# Minibinder variants against the β-strands of a transposase zinc-finger protein

An exposed isoleucine, with histidine and lysine side chains nearby, marks a stretch of β-strands on the target, a transposase IS204/IS1001/IS1096/IS1165 zinc-finger domain-containing protein from Bacillota. A 77-residue minibinder is modelled with two helices lying against these strands. All structures and binding effects described here are computed, and none is measured.

Target sequence: MDEFIKLLNKDHELVHYQIKDKAIIFHIQSSRKELTCPFCGSKSMRIHSTYEREIQDLPIQEKKVILLITTRKMFCDNPECQHTTFVEVHPFATPKAQKTDRLVKNILHTSAQLSSLNASKLLKSGHITVCKSSICSLLKKNASDCG

Starting binder sequence: NRAKRFLRKIEELILDVYMAKEDNADDPKKAKRLKKVYRKLLKLYARFELHMLQGKKNDKKYVKLFEKYFKEFKKIQ

Co-folded model of the target and the binder:
């Protein structure tokens, strides 16, 4: 199981996991103790707060995969920085994303030849949860620069 | 370890509520109620995890919240 998490990112580790009838939850966290402020480049080890971020990943053995990722909000200790805090970024998903980058790629590939409704139905049968509107949004993001 | 076992219990309920939410996607009112419980449980998990990392041992308020959210889930079911 830990090797599977290392395929997402070498600096993430498995805290524990659970397997249920139709889903697997992996609880993961970063092993880094020091994070870099994205606004000023200074380092921080001071945790302001934590929260759990839910991200769907590729299915395993016909089970849906859910990542619960302990995510830190850090104090920025640089008095010259315009920001007093920053949020940990995970390299396998964009900020605010509910799906890993690799799952998004799979959805886009599957959706290339189908209506968004039919793609949603097919992906659901393959243990990937994505609604029609989400597929439409992902397709628009990956369309050429029309506007 | 009792604290780790309780953390696992919260995680199990998170998964059960997640599956119920997905199974009821076609009922917007029920799905919305399940989503609220789900978010409360994620918050409970994170707060208890931080509580454990800080070495604190008084778990009573977290257990009460867990029981409250479990009852909320069963009412929706």
């Amino acid at each position: 199981m830990d090797e599977f998490i290392k395929l997402l990112n070498k600096d993430h580790e498995l805290v524990h996991y659970q397997i249920k009838d139709k889903a697997i939850i992996f609880h993961i966290q970063s092993s880094r103790k020091e994070l870099t402020c994205p606004f000023c480049g200074s380092k921080s080890m001071r945790i302001h707060s934590t929260y759990e971020r839910e991200i769907q990943d590729l299915p395993i053995q016909e089970k849906k995969v859910i990542l619960l990722i302990t995510t830190r909000k850090m104090f920025c200790d640089n008095p010259e920085c315009q920001h007093t805090t920053f949020v940990e970024v995970h390299p396998f998903a964009t900020p605010k994303a509910q799906k890993t980058d690799r799952l998004v790629k799979n959805i886009l590939h599957t959706s290339a030849q189908l209506s968004s409704l039919n793609a949603s139905k097919l992906l659901k049968s393959g243990h990937i949860t994505v609604c029609k509107s989400s597929i439409c949004s992902l397709l628009k993001k990956n369309a050429s620069d029309c506007g | 370890n009792r604290a780790k076992r309780f953390l696992r219990k919260i995680e199990e309920l998170i998964l059960d509520v997640y599956m119920a939410k997905e199974d009821n996607a076609d009922d917007p009112k029920k799905a919305k109620r399940l989503k609220k419980v789900y978010r409360k449980l994620l918050k409970l998990y994170a707060r208890f995890e931080l509580h454990m990392l800080q070495g604190k041992k008084n778990d009573k308020k977290y257990v009460k919240l867990f029981e409250k959210y479990f009852k909320e889930f069963k009412k929706i079911q």

Each design mutates the best design so far, which at first is the starting binder.

## 1. E12V, L15R and L42K

E12V, L15R and L42K are evaluated together for their effect on binding, and the prediction is unfavorable. In the starting binder, Glu12 on helix 1 hydrogen-bonds to target Gln18, Leu15 rests against target Lys20 and Ile25, and Leu42 on helix 2 meets target Glu52. The variant cannot be placed reliably on the target. Replacing two leucines with charged residues, one beside a target lysine, plausibly costs nonpolar contact.

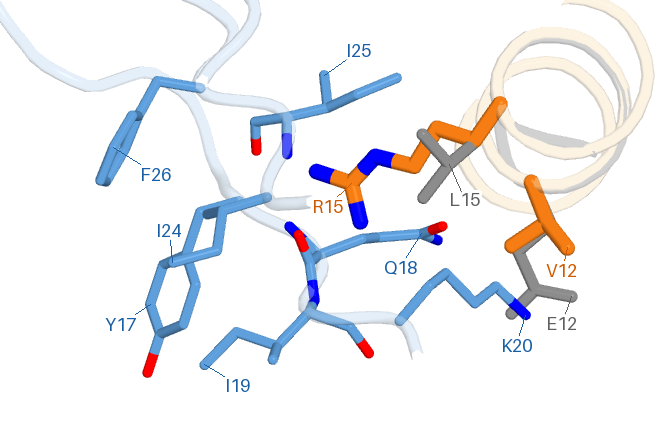
L15R and E12V overlaid on the earlier pose, with old side chains gray, new ones orange, and target residues including Gln18, Lys20 and Ile25 blue. Only one of the repeated predictions is pictured each time, with dashes for its possible hydrogen bonds; some don't hold up in repeat predictions, and the text doesn't count them.

## 2. R8H, I14A and E49Y

Predicted binding by the R8H, I14A and E49Y variant trails that of the starting binder. On binder helix 1, Arg8 has no stable partner and Ile14 only grazes target Leu68. On helix 2, Glu49 hydrogen-bonds to target Thr70 but lies near the like charge of target Glu52. Tyrosine removes that repulsion while adding bulk, but with no dependable model of the complex, the cause of the decline is unresolved.

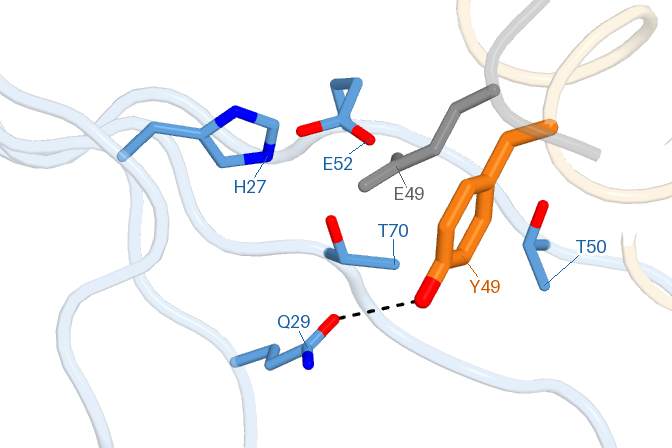
E49Y beside target His27, Thr50, Glu52 and Thr70.

## 3. E11N, I14M and D16W

For the E11N, I14M and D16W variant, binding is expected to be weaker than the starting binder's. Binder Glu11 lies against target His16 and hydrogen-bonds to it, while binder Ile14 and Asp16 brush target Leu68 and Lys20, respectively. No clear binding mode emerges after mutation. The shorter asparagine may miss the histidine, or the tryptophan may fit poorly.

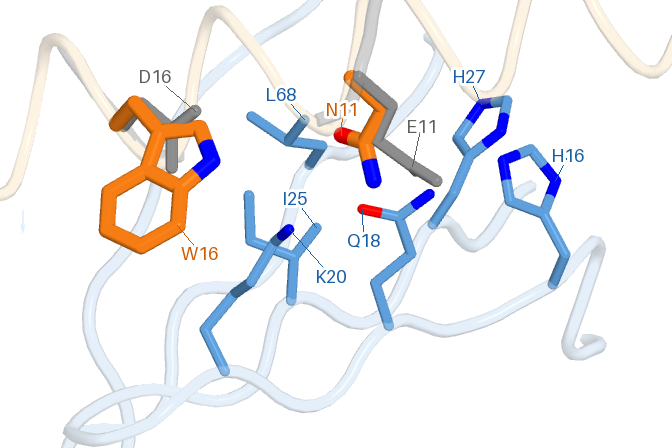
E11N and D16W overlaid on the earlier pose, near target His16, Gln18 and Lys20.

## 4. L15F, Y45R and L50Q

L15F, Y45R and L50Q are assessed together, and the predicted effect on binding is strongly favorable. Where binder Leu15 reaches target Lys20 and Ile25, Phe15 spreads across target Gln18, Ile19, Lys20, Ala23, Ile24 and Ile25. A broad, flat ring appears well suited to covering these adjacent strands.

On binder helix 2, Arg45 keeps the tyrosine's hydrogen bond to target His27 and forms a salt bridge with target Glu52, while Gln50 sits more closely against target Thr50. Binder Glu11 gains contact with target His27, and binder Tyr18 trades target Glu54 for Ile25. The phenylalanine makes the most visible change, but its contribution is not isolated. All three mutations carry forward in the new best design so far.

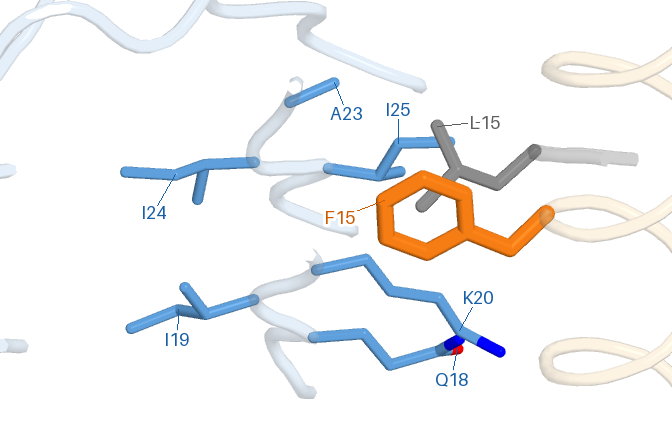
L15F with target Gln18, Ile19, Lys20, Ala23, Ile24 and Ile25.

## 5. E12W, F15Y and E49Y

With E12W, F15Y and E49Y, computed binding falls far behind that of design 4, and the binder's position becomes uncertain. Binder Glu12, which in design 4 pairs with target Lys20, loses its charge, and binder Glu49, the partner of target Thr70, is again replaced by a large ring. Tyrosine at binder position 15 adds a hydroxyl that may be costly to bury near target Ala23 and Ile25.

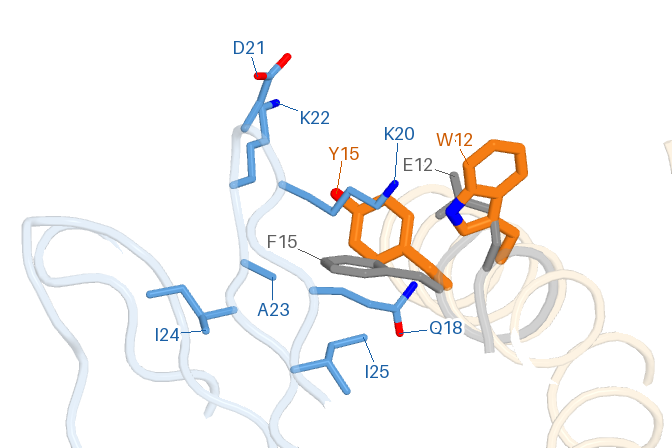
F15Y and E12W near target Gln18, Lys20, Ala23 and Ile25.

## 6. E12L, F15M and Y18W

The E12L, F15M and Y18W variant is expected to bind much more weakly than the best design so far. It gives up binder Glu12's salt bridge to target Lys20 and exchanges the Phe15 ring for a flexible chain. It also enlarges binder Tyr18, which covers target Ile25 and Ile66 and hydrogen-bonds to target Lys64. No trustworthy arrangement is found, and any of these changes could be responsible.

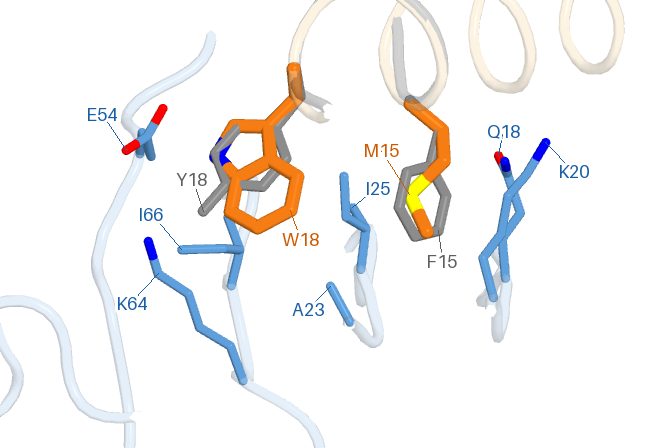
F15M and Y18W overlaid on the earlier pose, with target Lys20, Ile25, Lys64 and Ile66.

## 7. I14Y

I14Y is evaluated alone, and the prediction for binding is strongly unfavorable. Binder Ile14 makes only light contact with target His27 and Leu68, yet the tyrosine variant has no well-defined placement. A likely reading is that there is too little room between helix and strands for an aromatic ring.

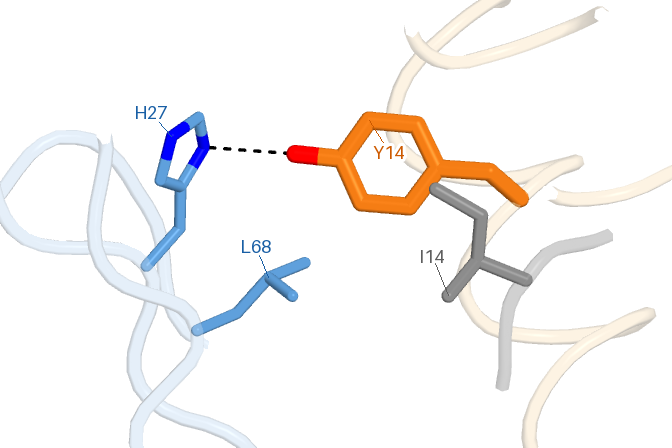
I14Y next to target His27 and Leu68.

## 8. E12R, D23R and Y38N

Modelled binding by the E12R, D23R and Y38N variant falls short of design 4, and the binder shifts on the target. Binder Arg12 lies against target His16 in place of the glutamate's salt bridge to target Lys20, and Arg23 loses the aspartate's faint contact with target Lys22. On helix 2, Tyr38's packing and hydrogen bond with target Glu54 give way to a bond from Asn38 to target Glu52. Binder Glu11 moves from target His16 and His27 to Val15 and Gln29. Reversing two charges near target lysines may contribute to this displacement.

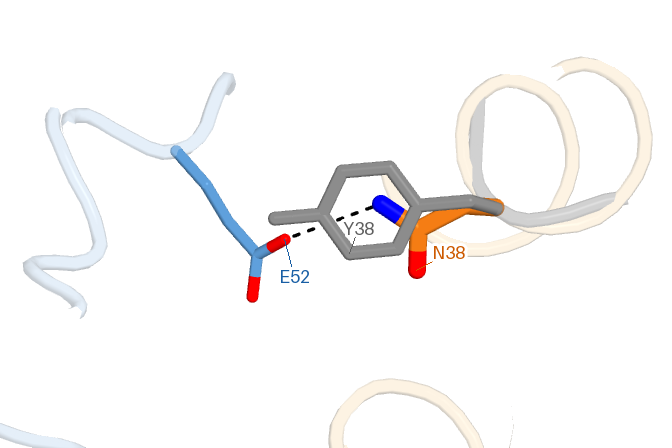
Y38N and target Glu52, with the old binder overlaid on the new pose.

## 9. E11P, D16T and R45Q

For E11P, D16T and R45Q, binding is expected to be far weaker than that of the best design so far. The mutations remove two salt bridges, from binder Asp16 to target Lys20 and from binder Arg45 to target Glu52. Proline may also distort helix 1 where Glu11 meets target His16 and His27. The modelled complex is too uncertain to distinguish these explanations.

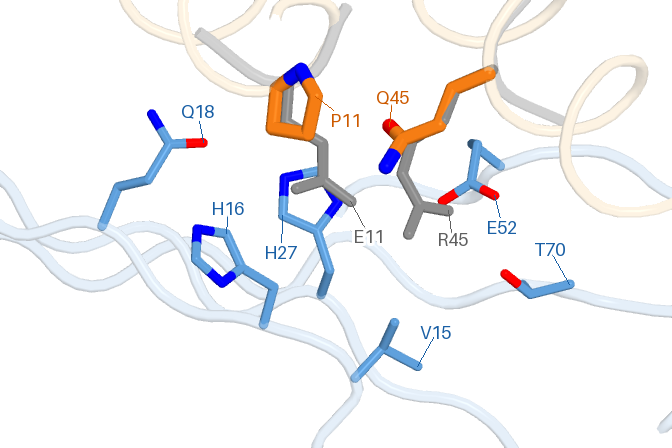
R45Q and E11P overlaid on the earlier pose, near target His16, His27 and Glu52.

## 10. E11R

E11R is assessed on its own, and the computed effect on binding is highly unfavorable. Binder Glu11 sits against target His16 and His27, whereas the arginine variant finds no convincing fit. Its longer, positively charged side chain may crowd the histidines or be electrostatically unwelcome beside them.

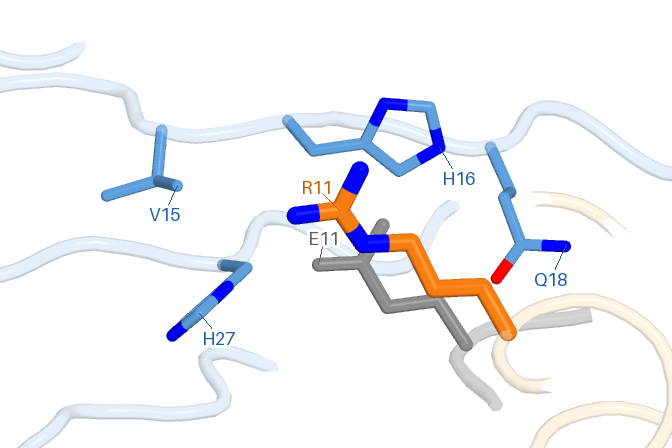
E11R with target Val15, His16, Gln18 and His27.

## 11. D23L

Predicted binding by the D23L variant lags far behind that of design 4, with no reliable bound structure. Binder Asp23, on helix 1, only skims Lys22 in a target loop. Loss of a longer-range charge attraction is possible, but the contacts do not explain so large an effect.

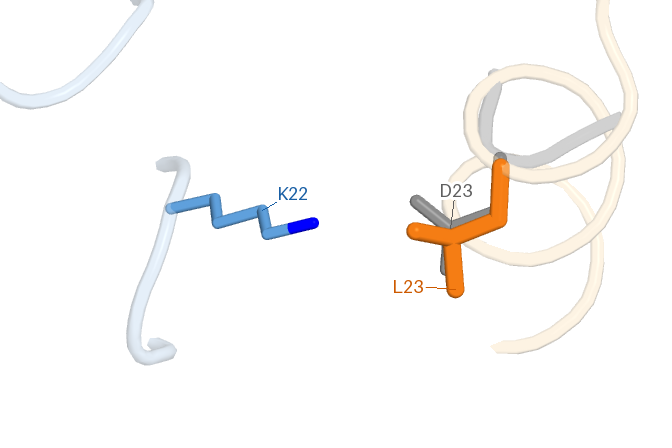
D23L overlaid on the earlier pose, beside target Lys22.

## 12. R45Y

For R45Y, which restores the starting residue, binding is expected to be stronger than design 4's. Binder Tyr45 lies against target His27 and Glu52 without the arginine's hydrogen bond or salt bridge. Binder Glu11 gains hydrogen bonds to target His16 and His27, and binder Phe15 picks up target His16 while leaving Lys20, Ala23 and Ile24. The fit of the ring, with these adjustments, seems to outweigh the lost charge pair, suggesting that Y45R is not the source of design 4's gain. This becomes the best design so far.

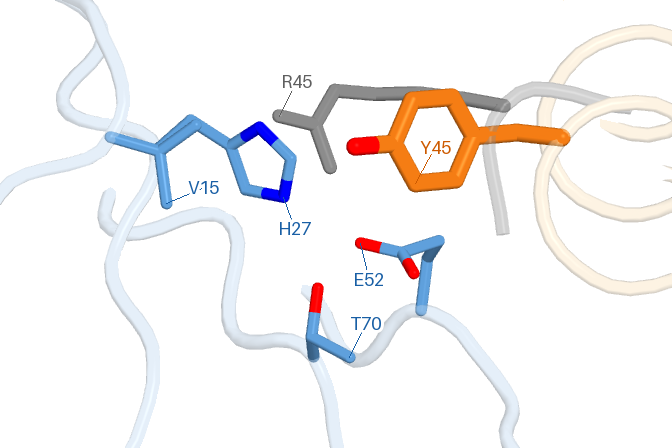
R45Y among target His27, Glu52 and Thr70.

## 13. A46S

A46S is evaluated for its effect on binding, and the prediction is neutral. Binder Ala46, on helix 2, lightly contacts target Thr50 and Tyr51, whereas serine hydrogen-bonds to the backbone of target Glu52. The new bond may only repay the cost of taking the hydroxyl out of water. Alanine is retained.

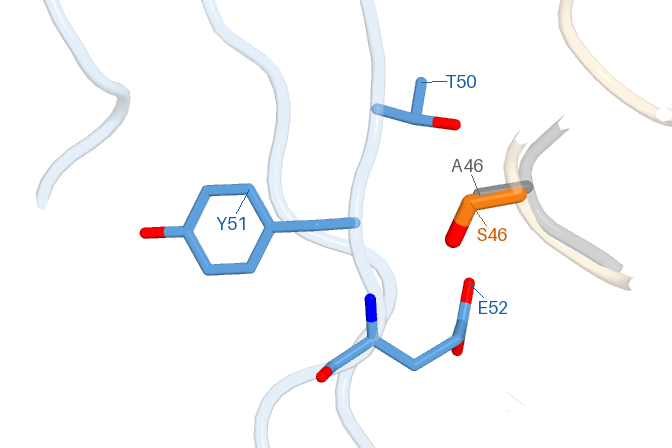
A46S alongside target Thr50, Tyr51 and Glu52.

## 14. R8M, Y18I and Q50M

Computed binding by the R8M, Y18I and Q50M variant resembles that of design 12. Binder Met8 loses the arginine's contact with target His16, while Ile18 still covers target Ile25 and Ile66. Binder Met50 exchanges a hydrogen bond to the backbone of target His48 for contact with target Ile47 and Ser49. Elsewhere, binder Lys21 forms a salt bridge with target Glu54, and binder Leu42 leaves target Leu68. Gains and losses may cancel, and design 12 remains the best design so far.

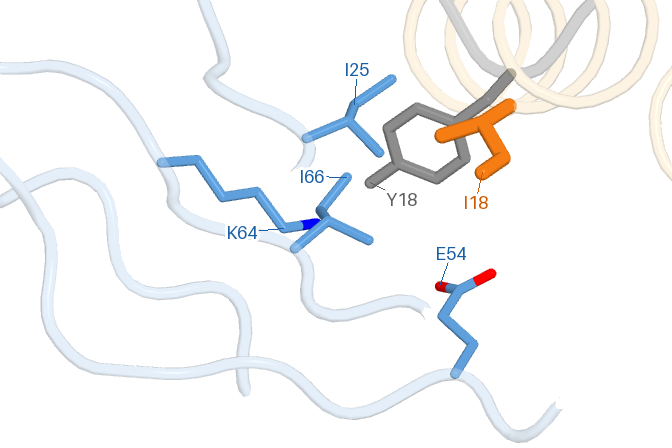
Y18I with target Ile25, Glu54, Lys64 and Ile66.

## 15. E11G, E49V and Q50L

The E11G, E49V and Q50L variant is expected to bind more strongly than design 12. Binder Gly11 gives up the glutamate's hydrogen bonds to target His16 and His27 and keeps only slight contact there. Binder Val49 rests on target Thr70, shedding both a hydrogen bond to target Thr50 and a negative charge near target Glu52. The restored binder Leu50 replaces the bond to target His48 with packing against target Ile47 and Thr50.

Binder Phe15 also moves from target His16, Tyr17 and His27 toward Ile19, Lys20 and Ala23. Reduced repulsion and added nonpolar contact plausibly outweigh the lost hydrogen bonds, although no single mutation can be credited. All three carry forward.

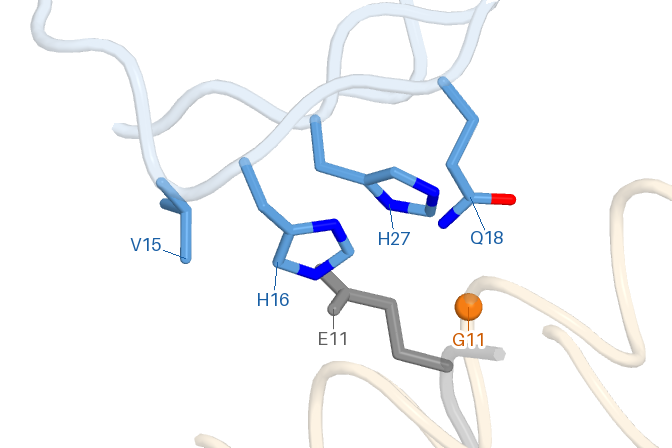
E11G near target His16, Gln18 and His27.

## 16. L42V

L42V is assessed against design 15, and the predicted effect on binding is unfavorable. Binder Leu42 spans target Glu52 and Leu68, but the shorter valine reaches only Glu52. Packing is also lost between binder Tyr18 and target Ile25, and between binder Tyr38 and target Glu54. Leucine's length thus appears to help seat the neighbouring side chains, and it is retained.

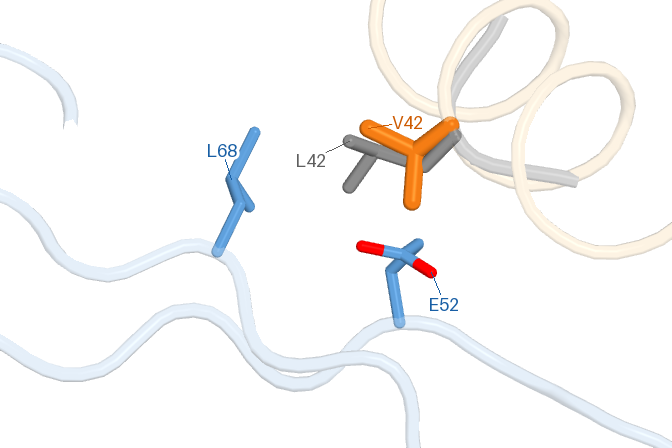
L42V beside target Glu52 and Leu68.

## What the predictions favor

Design 15 is the best overall and is predicted to bind far better than the starting binder, with a confidently modelled interface. Its net mutations are E11G, L15F and E49V.

Final binder sequence: NRAKRFLRKIGELIFDVYMAKEDNADDPKKAKRLKKVYRKLLKLYARFVLHMLQGKKNDKKYVKLFEKYFKEFKKIQ

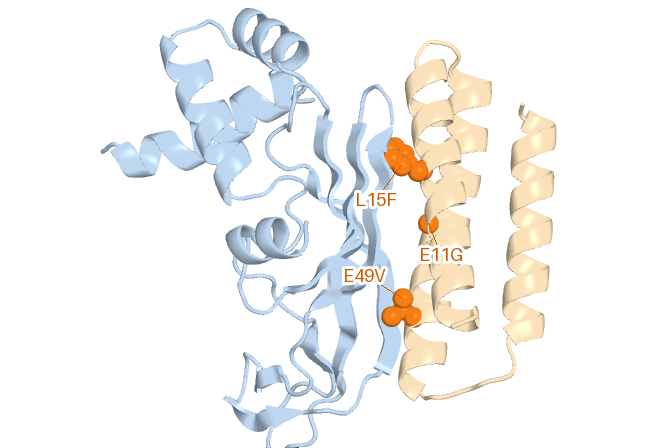
The whole final complex, with the target pale blue, the binder pale orange, and side chains that differ from the start as orange spheres.

On binder helix 1, the predictions favor phenylalanine at position 15, covering the target strands between Gln18 and Ile25. Position 18 supplies a nonpolar surface for target Ile25 and Ile66, with tyrosine or, in one combination, isoleucine. Acidic residues border this patch, with binder Asp16 and Glu22 pairing with target Lys20 and Lys64. Glycine is accommodated at position 11, opposite the target histidines.

On binder helix 2, they favor Tyr38 hydrogen-bonded to target Glu54, Leu42 reaching target Leu68, and tyrosine over arginine at position 45, against target His27 and Glu52. Alanine and serine serve about equally at position 46. The best combination places nonpolar Val49 against target Thr70, and Leu50 against target Ile47 and Thr50.

Single mutations argue against binder Arg11, Tyr14, Leu23 and Val42. Combined mutations caution, less directly, against positive charges facing the target's lysines, proline in helix 1 and tyrosine at position 49. Overall, the predictions favor closely fitted aromatic and aliphatic side chains with complementary charges around them, while an added hydrogen bond or salt bridge does not guarantee a gain.